Substitutions in a minibinder against a UspA domain-containing protein

The target was a UspA domain-containing protein from Thermoplasmata.

Target sequence: MKILIAYDGSDSSKKAVELVSKIVKSGDEVVLLTVIPAELLSSTFTKMLLPTIDLSSVAKDSSFKERAEETLREAAKKIENKVAKVETVVETGDPADEILVTAKSKACDLIVVGYKGYGREGRFLIGSVTDKVVRHAYCSVMVVR

Starting minibinder: QSLYEILANLIKAGKNQEEKERNAKRFLERVQKQGLLEEPYDSEELSAMAFRYVIIIEAIESQ

Predicted complex (target, then binder):
Amino acid sequence: MKILIAYDGSDSSKKAVELVSKIVKSGDEVVLLTVIPAELLSSTFTKMLLPTIDLSSVAKDSSFKERAEETLREAAKKIENKVAKVETVVETGDPADEILVTAKSKACDLIVVGYKGYGREGRFLIGSVTDKVVRHAYCSVMVVR
Amino acid sequence: QSLYEILANLIKAGKNQEEKERNAKRFLERVQKQGLLEEPYDSEELSAMAFRYVIIIEAIESQ
């Protein structure tokens, strides 16, 4: 089975990695995906933080992607010895779109997303990312709290 | 000292990935209290923002 885990460093995504590590078999493959939201890169605060850097250009540079994927590999260590392959992927864009596109291009059988309640009791509507993934995924989706 | 320099130094001071993320999150909590973020974020949202800024800044600093 090939499993995509959407990882963003939240407690929910860390729990998702831990849960998947308990259910995988040695023949399984994992894609660990982090999406840097384009909305974050264009935000007022990010522009204040990084005023002289064109992040849309930097985020596409191969050395930037390699370093970012190296940071993500620390999260993969819990699964790495339990499966046939772990691939770390960093993309920039709309999180739901990148999750769906990556899952399809990698032929994943399962998408795992952490619960990202932007607000209490669904005030942020099960996160627009999770809702869009569940509605449009071609495969099974697991939501982890 | 700029906001970038403050955050980059806090990340660099972390001994491991967990500490780097914690340091970045605490920085974002202070920034939010000062009214510099666009919206009120909860703790889990700040953790995700912190992780993403750690990735971005470490990638920038390695170039």
């Amino acid at each position: 089975m090939k499993i995509l885990i959407a990882y963003d460093g939240s407690d929910s995504s860390k729990k998702a990695v831990e849960l998947v590590s308990k259910i995988v078999k040695s023949g399984d493959e994992v894609v660990l995906l982090t999406v840097i939201p384009a909305e974050l890169l264009s935000s007022t605060f990010t522009k204040m933080l990084l005023p002289t850097i064109d992040l849309s250009s930097v985020a596409k540079d191969s050395s930037f992607k390699e370093r970012a994927e190296e940071t993500l590999r620390e999260a993969a260590k819990k699964i790495e010895n339990k499966v046939a392959k772990v691939e770390t992927v960093v993309e920039t864009g709309d999180p739901a779109d990148e999750i769906l596109v990556t899952a399809k291009s990698k032929a994943c059988d399962l998408i795992v997303v952490g619960y990202k309640g932007y607000g209490r009791e669904g005030r942020f509507l099960i996160g627009s990312v999770t809702d869009k993934v569940v509605r449009h995924a071609y495969c099974s989706v697991m939501v982890v709290r | 000292q700029s906001l970038y320099e403050i955050l980059a130094n806090l990340i660099k001071a972390g001994k491991n990935q967990e500490e780097k993320e914690r340091n970045a999150k605490r920085f974002l909590e202070r920034v939010q209290k000062q009214g510099l973020l666009e919206e009120p974020y909860d703790s889990e949202e700040l953790s995700a923002m912190a992780f993403r800024y750690v990735i971005i800044i470490e990638a920038i600093e390695s170039q």

Every structure and outcome here was predicted, and none was measured.

The first variant was S47A. In helix 3 of the binder, S47 only grazed target residues D8, G9 and S10. The variant scored above the starting design and became the parent sequence. Alanine kept the same light contacts, while binder E39 gained a salt bridge to target R120, M49 met target L40, and I60 left target L50. Alanine's preference for helices may have helped in this background.

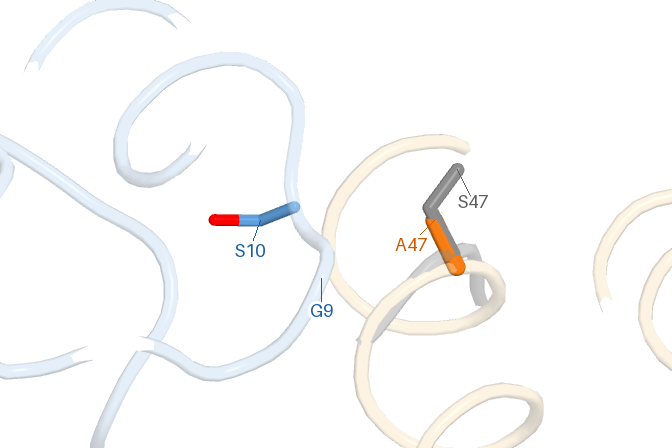
S47A beside target G9 and S10, with the old side chain gray, the new one orange and target residues blue. The close-ups each come from a single predicted structure, whose polar contacts are dashed; some don't hold up in repeat predictions, and the text doesn't count them.

P40G/E45I changed a loop proline with no steady target contact and a helix 3 glutamate that brushed target R120. It scored far below the parent sequence, and no reliable binding pose emerged. Glycine may have loosened the loop, or isoleucine may have suited the polar surroundings poorly, but the effects could not be separated.

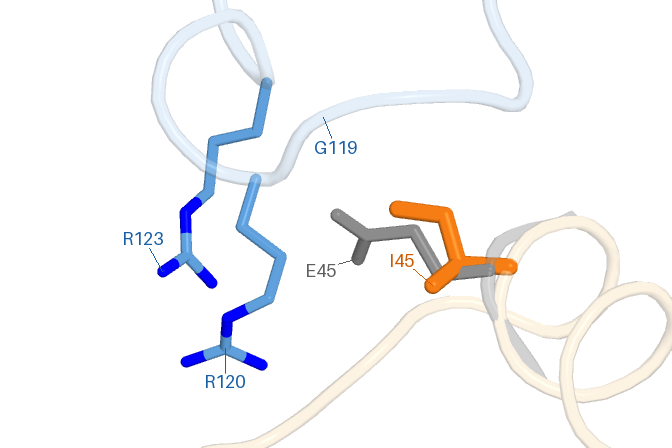
E45I laid onto the earlier design's pose, with target G119, R120 and R123.

E39R/A59Y replaced the loop glutamate paired with target R120 and a helix 3 alanine resting on target F64 and R67. This variant scored above the parent sequence, and both substitutions were carried forward. R39 only skimmed target Y118, whereas Y59 lay against target V58, S63, F64 and R67 and hydrogen bonded to D61 and S63. Binder Q17 also reached target T71, which lost its bond to binder E58. A large ring with a polar tip plausibly suited this mixed surface, although A59Y was never tested alone.

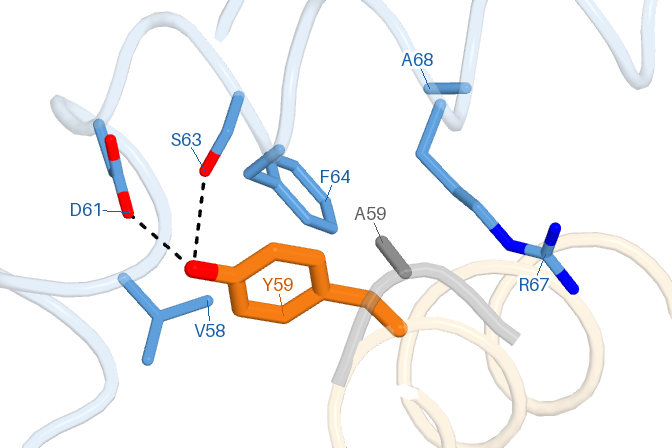
A59Y among target V58, D61, S63, F64, R67 and A68.

Y53L replaced a helix 3 tyrosine that sat against target L40, F45, T46 and L49 and hydrogen bonded to T46. It scored level with the parent sequence and was not kept. Leucine made only faint contact with target F45, T46 and L49, so the ring and its bond seemed dispensable while the surrounding residues were intact.

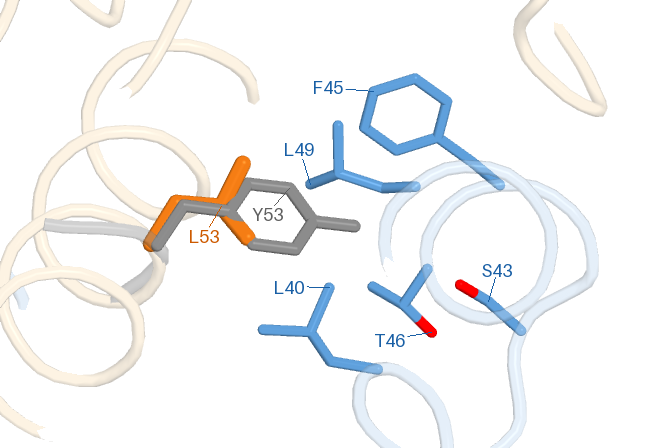
Y53L with target L40, S43, F45, T46 and L49.

In helix 1, Y4N changed a tyrosine lying on target L50. The result was about even, leaving the parent sequence in place. Asparagine touched target L49, while binder I57 picked up target L50 and binder L36 met target M48. Those contacts may have made up for the missing ring.

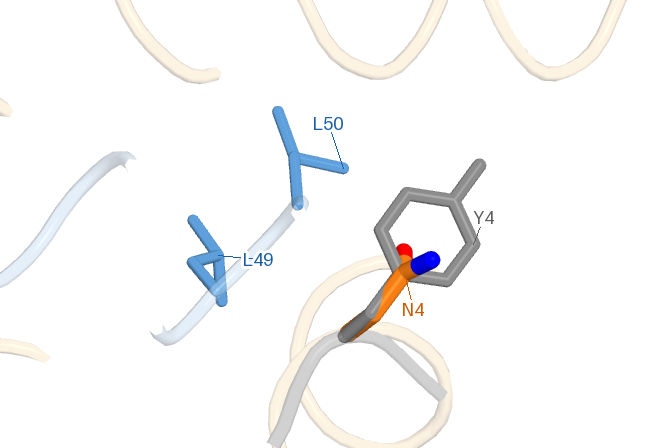
Y4N next to target L49 and L50.

L37M/F51E altered a loop leucine on target F45 and a helix 3 phenylalanine nestled among target Y7, D8, G9, T34, T71 and L72. The pair scored far below the parent sequence. Neither new residue held a steady contact, the binder shifted, and its L3 and E38 lost interactions too. Putting a carboxylate into a ring's packing site, close to target D8, was a likely cause, though L37M could have contributed.

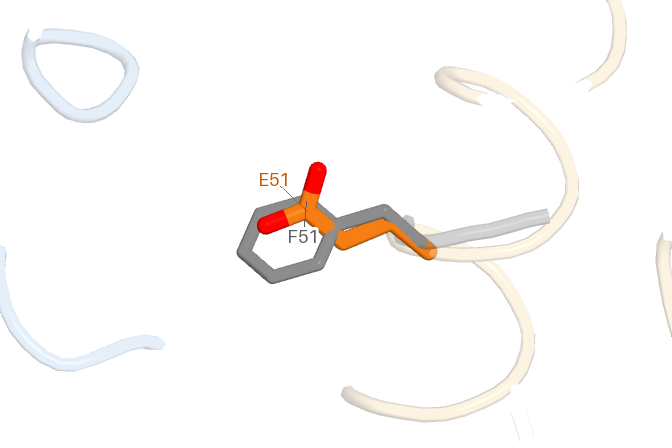
F51E with the old binder laid onto the new pose and no target residue near enough to draw.

I56R/S62Q changed two helix 3 residues, an isoleucine against target F64 and a serine just reaching target R67. This variant scored far below the parent sequence. Q62 remained peripheral, while R56 formed a salt bridge with target E39, bonded to the backbone of target P51 and touched L50 and I53. Meanwhile binder L3, L7 and L28 lost their packing on target M48, L49 and F45. The new polar bonds apparently did not repay that hydrophobic loss.

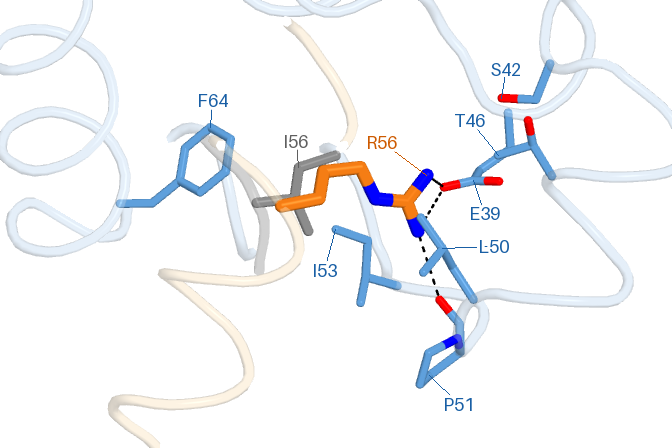
I56R with target E39, L50, P51, I53 and F64.

Y53I returned to the tyrosine that bonded to target T46 and covered L40, F45 and L49. It scored about the same as the parent sequence, which was retained. Isoleucine lightly touched target L40, F45 and T46, and binder E38 lost its contacts with target S43 and T44. A smaller hydrophobic residue again seemed sufficient.

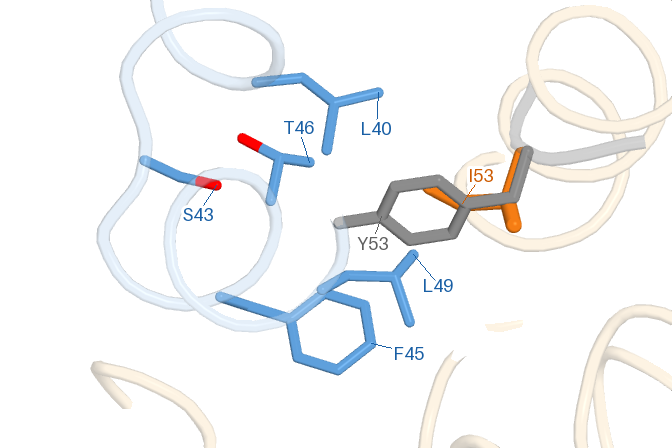
Y53I beside target L40, S43, F45, T46 and L49.

E45L removed a helix 3 glutamate that by now leaned on target Y118 and hydrogen bonded to it. The variant scored on a par with the parent sequence and was set aside. Leucine packed against target Y118 and G122, perhaps trading the bond for nonpolar contact. The earlier P40G/E45I drop was therefore hard to blame on the lost charge alone.

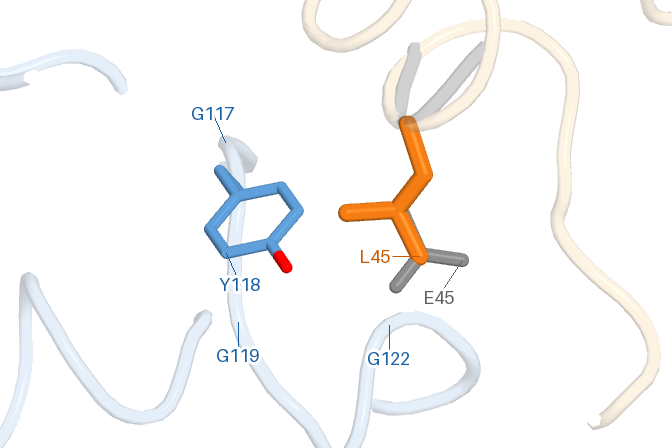
E45L with target G117, Y118, G119 and G122.

Q17E put a charge on a helix 2 glutamine that rested on target T71. It scored far below the parent sequence, and the binder could not be placed with confidence. Because the two side chains are nearly identical in shape, the cause was probably electrostatic, possibly repulsion from nearby target E74.

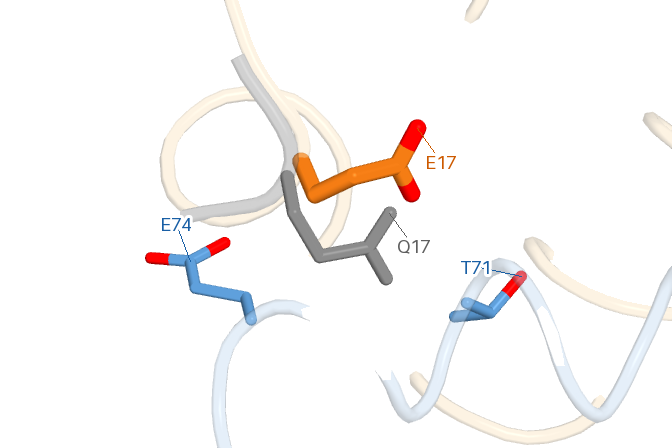
Q17E laid onto the earlier design's pose, near target T71 and E74.

L37Q/Y53L changed two residues that shared target F45, the loop leucine and the tyrosine bonded to target T46. Together they scored far below the parent sequence. Q37 still touched target F45, but L53 moved to target L50, binder L7 left target L49, and binder E38 lost hydrogen bonds. Since Y53L alone had been tolerated, the likely problem was a polar residue at 37, by itself or combined with the smaller residue at 53.

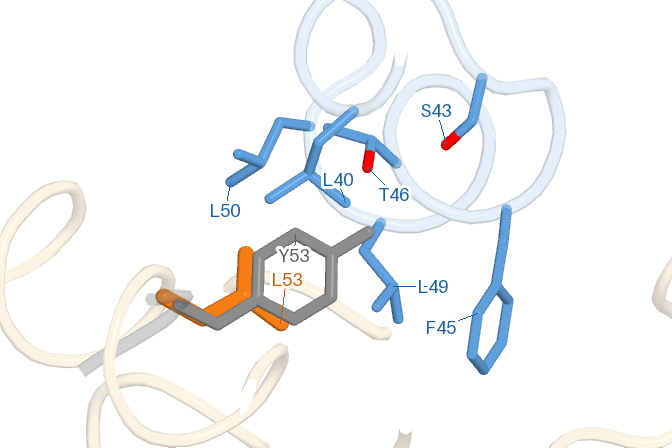
Y53L with target L40, F45, T46, L49 and L50.

R39G removed a loop arginine that had only glancing contact with target Y118. It scored level with the parent sequence, so arginine stayed. Glycine made no steady contact, and binder E38 lost its bond to target S43. The arginine side chain seemed to add little, which pointed toward A59Y as the useful half of E39R/A59Y without excluding a benefit from removing the glutamate.

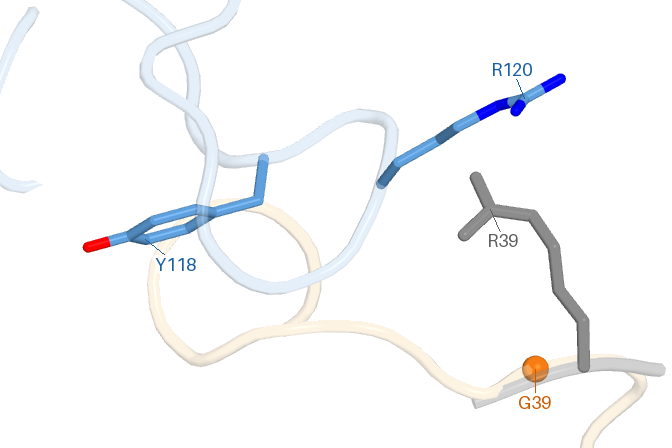
R39G near target Y118 and R120.

A47S/A48S placed hydroxyls on two helix 3 alanines, the first grazing target D8, G9 and S10 and the second packed against D8. The variant scored about even with the parent sequence and was not adopted. S47 kept its light contacts, and S48 added a hydrogen bond to target D8. That bond may have offset the reversal of S47A, or alanine at 47 may have mattered less in this background.

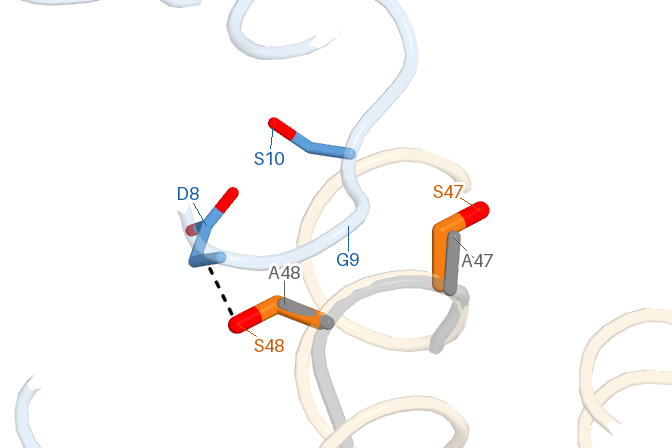
A47S and A48S beside target D8, G9 and S10.

L36A shortened a loop leucine at the fringe of target F45. It scored neither clearly above nor below the parent sequence, which stood. Alanine kept the same marginal contact, suggesting that this position carried little of the interface.

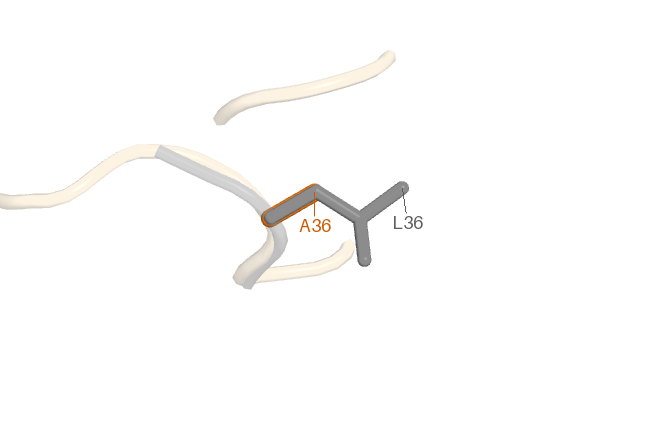
L36A, with no target residue close enough to draw.

A48T/Y53F enlarged the alanine on target D8 and removed the tyrosine hydroxyl bonded to target T46. This combination scored below the parent sequence. T48 bonded to the backbone of target D8, and F53 kept the ring's packing without its hydrogen bond. Binder F51 lost target T34, and Y59 lost its bond to target S63. Other variants had shed the hydroxyl at 53 harmlessly, so threonine may have disturbed nearby packing, but neither substitution was isolated.

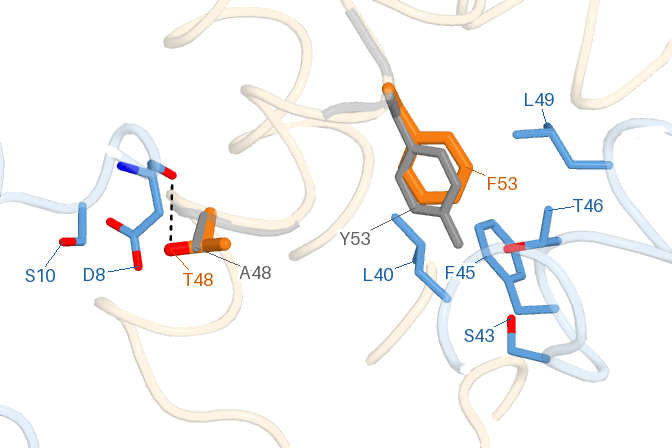
Y53F and A48T with target D8, S10, L40, F45, T46 and L49.

R52N replaced a helix 3 arginine that bonded to the backbone of target V35 and lay along I36, P37 and L40. It scored above the parent sequence and took its place. Asparagine retained only target L40, and binder E38 lost contacts with target S43 and T44. The contacts did not explain the gain, although a shorter, neutral side chain might have been cheaper to bury on this nonpolar surface.

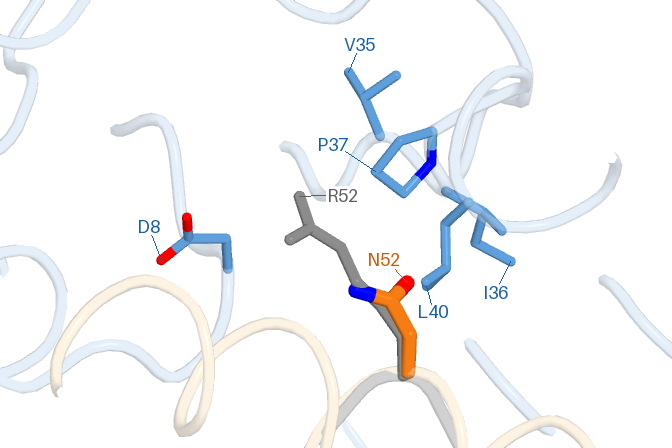
R52N with target D8, V35, I36, P37 and L40.

A48V put a branched hydrophobic residue in place of the alanine on target D8. It scored level with the new parent sequence and was not carried forward. Valine additionally reached target S10, G117 and Y118, while binder L3 and I60 lost target M48 and L50, respectively. Gains and losses may have cancelled, and branching alone seemed unlikely to explain the A48T/Y53F result.

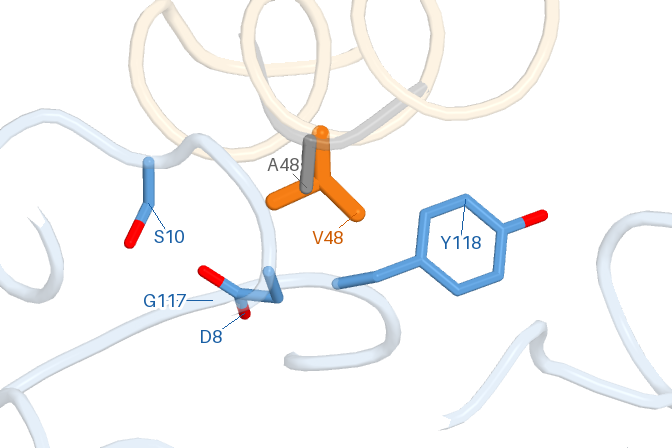
A48V among target D8, S10, G117 and Y118.

F27N/E44K changed a helix 2 phenylalanine that skimmed target F45 and a helix 3 glutamate hydrogen bonded to target S10 and S12 and to the backbone of D11 and S12. The variant scored below the parent sequence. N27 had no steady contact, and K44 only brushed target S10 and K116. Lysine removed the like-charge pairing with target D11, but losing the hydrogen bonds probably cost more. F27N may also have weakened the binder's own packing.

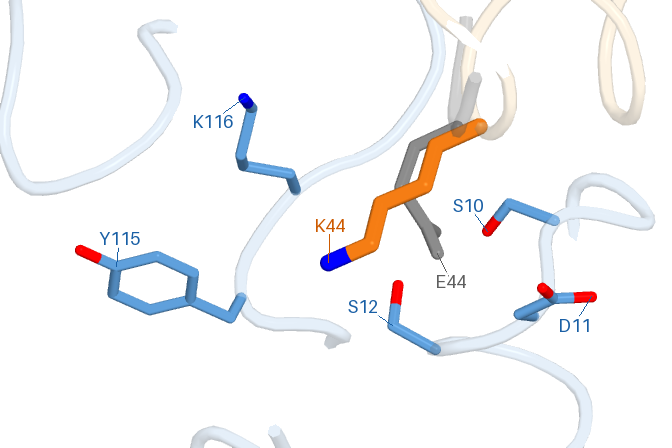
E44K beside target S10, D11, S12, Y115 and K116.

L3Y enlarged a helix 1 leucine resting on target M48. It scored about the same as the parent sequence and was not kept. Tyrosine held that contact, and binder E38 regained packing and a backbone bond with target T44. The position seemed to accept either large side chain.

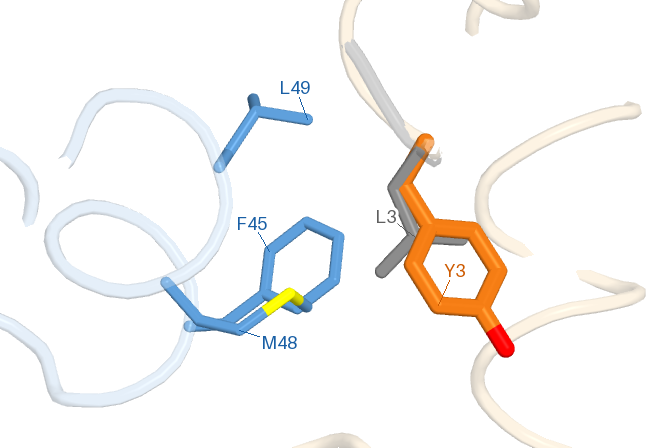
L3Y with target F45, M48 and L49.

The best design overall carried E39R/S47A/R52N/A59Y. It scored far above the starting design, and its interface was predicted with confidence.

Final sequence: QSLYEILANLIKAGKNQEEKERNAKRFLERVQKQGLLERPYDSEELAAMAFNYVIIIEYIESQ

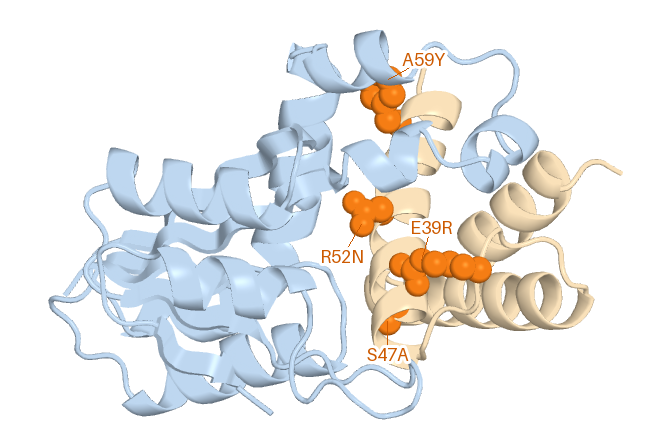
The whole final complex, with the target pale blue, the binder pale orange and side chains that differ from the start as orange spheres.

The predictions favored an interface built mainly on binder helix 3. At one end, that meant glutamate at 44 bonding to target S10 through S12, alanine at 47, a compact residue at 48, and phenylalanine at 51 against target Y7, D8, G9 and T34. Further along, they favored asparagine over arginine at 52, a hydrophobic residue at 53, isoleucine at 56 on target F64, and tyrosine at 59 reaching target D61. The evidence for 44, 51, 56 and 59 came from paired substitutions, so those preferences were less certain.

Outside that helix, the favored design kept neutral glutamine at 17 and covered target F45, M48 and L49 with binder L3, L7, L28, V31 and L37. Binder positions 3, 4, 36, 39 and 45 tolerated the single substitutions tried. The predictions disfavored glutamate at 17, along with variants that introduced charge at 51 or 56, reversed it at 44, replaced L37, or put glycine at 40. Extra hydrogen bonds and salt bridges did not reliably improve predicted binding, particularly when hydrophobic packing was lost in exchange.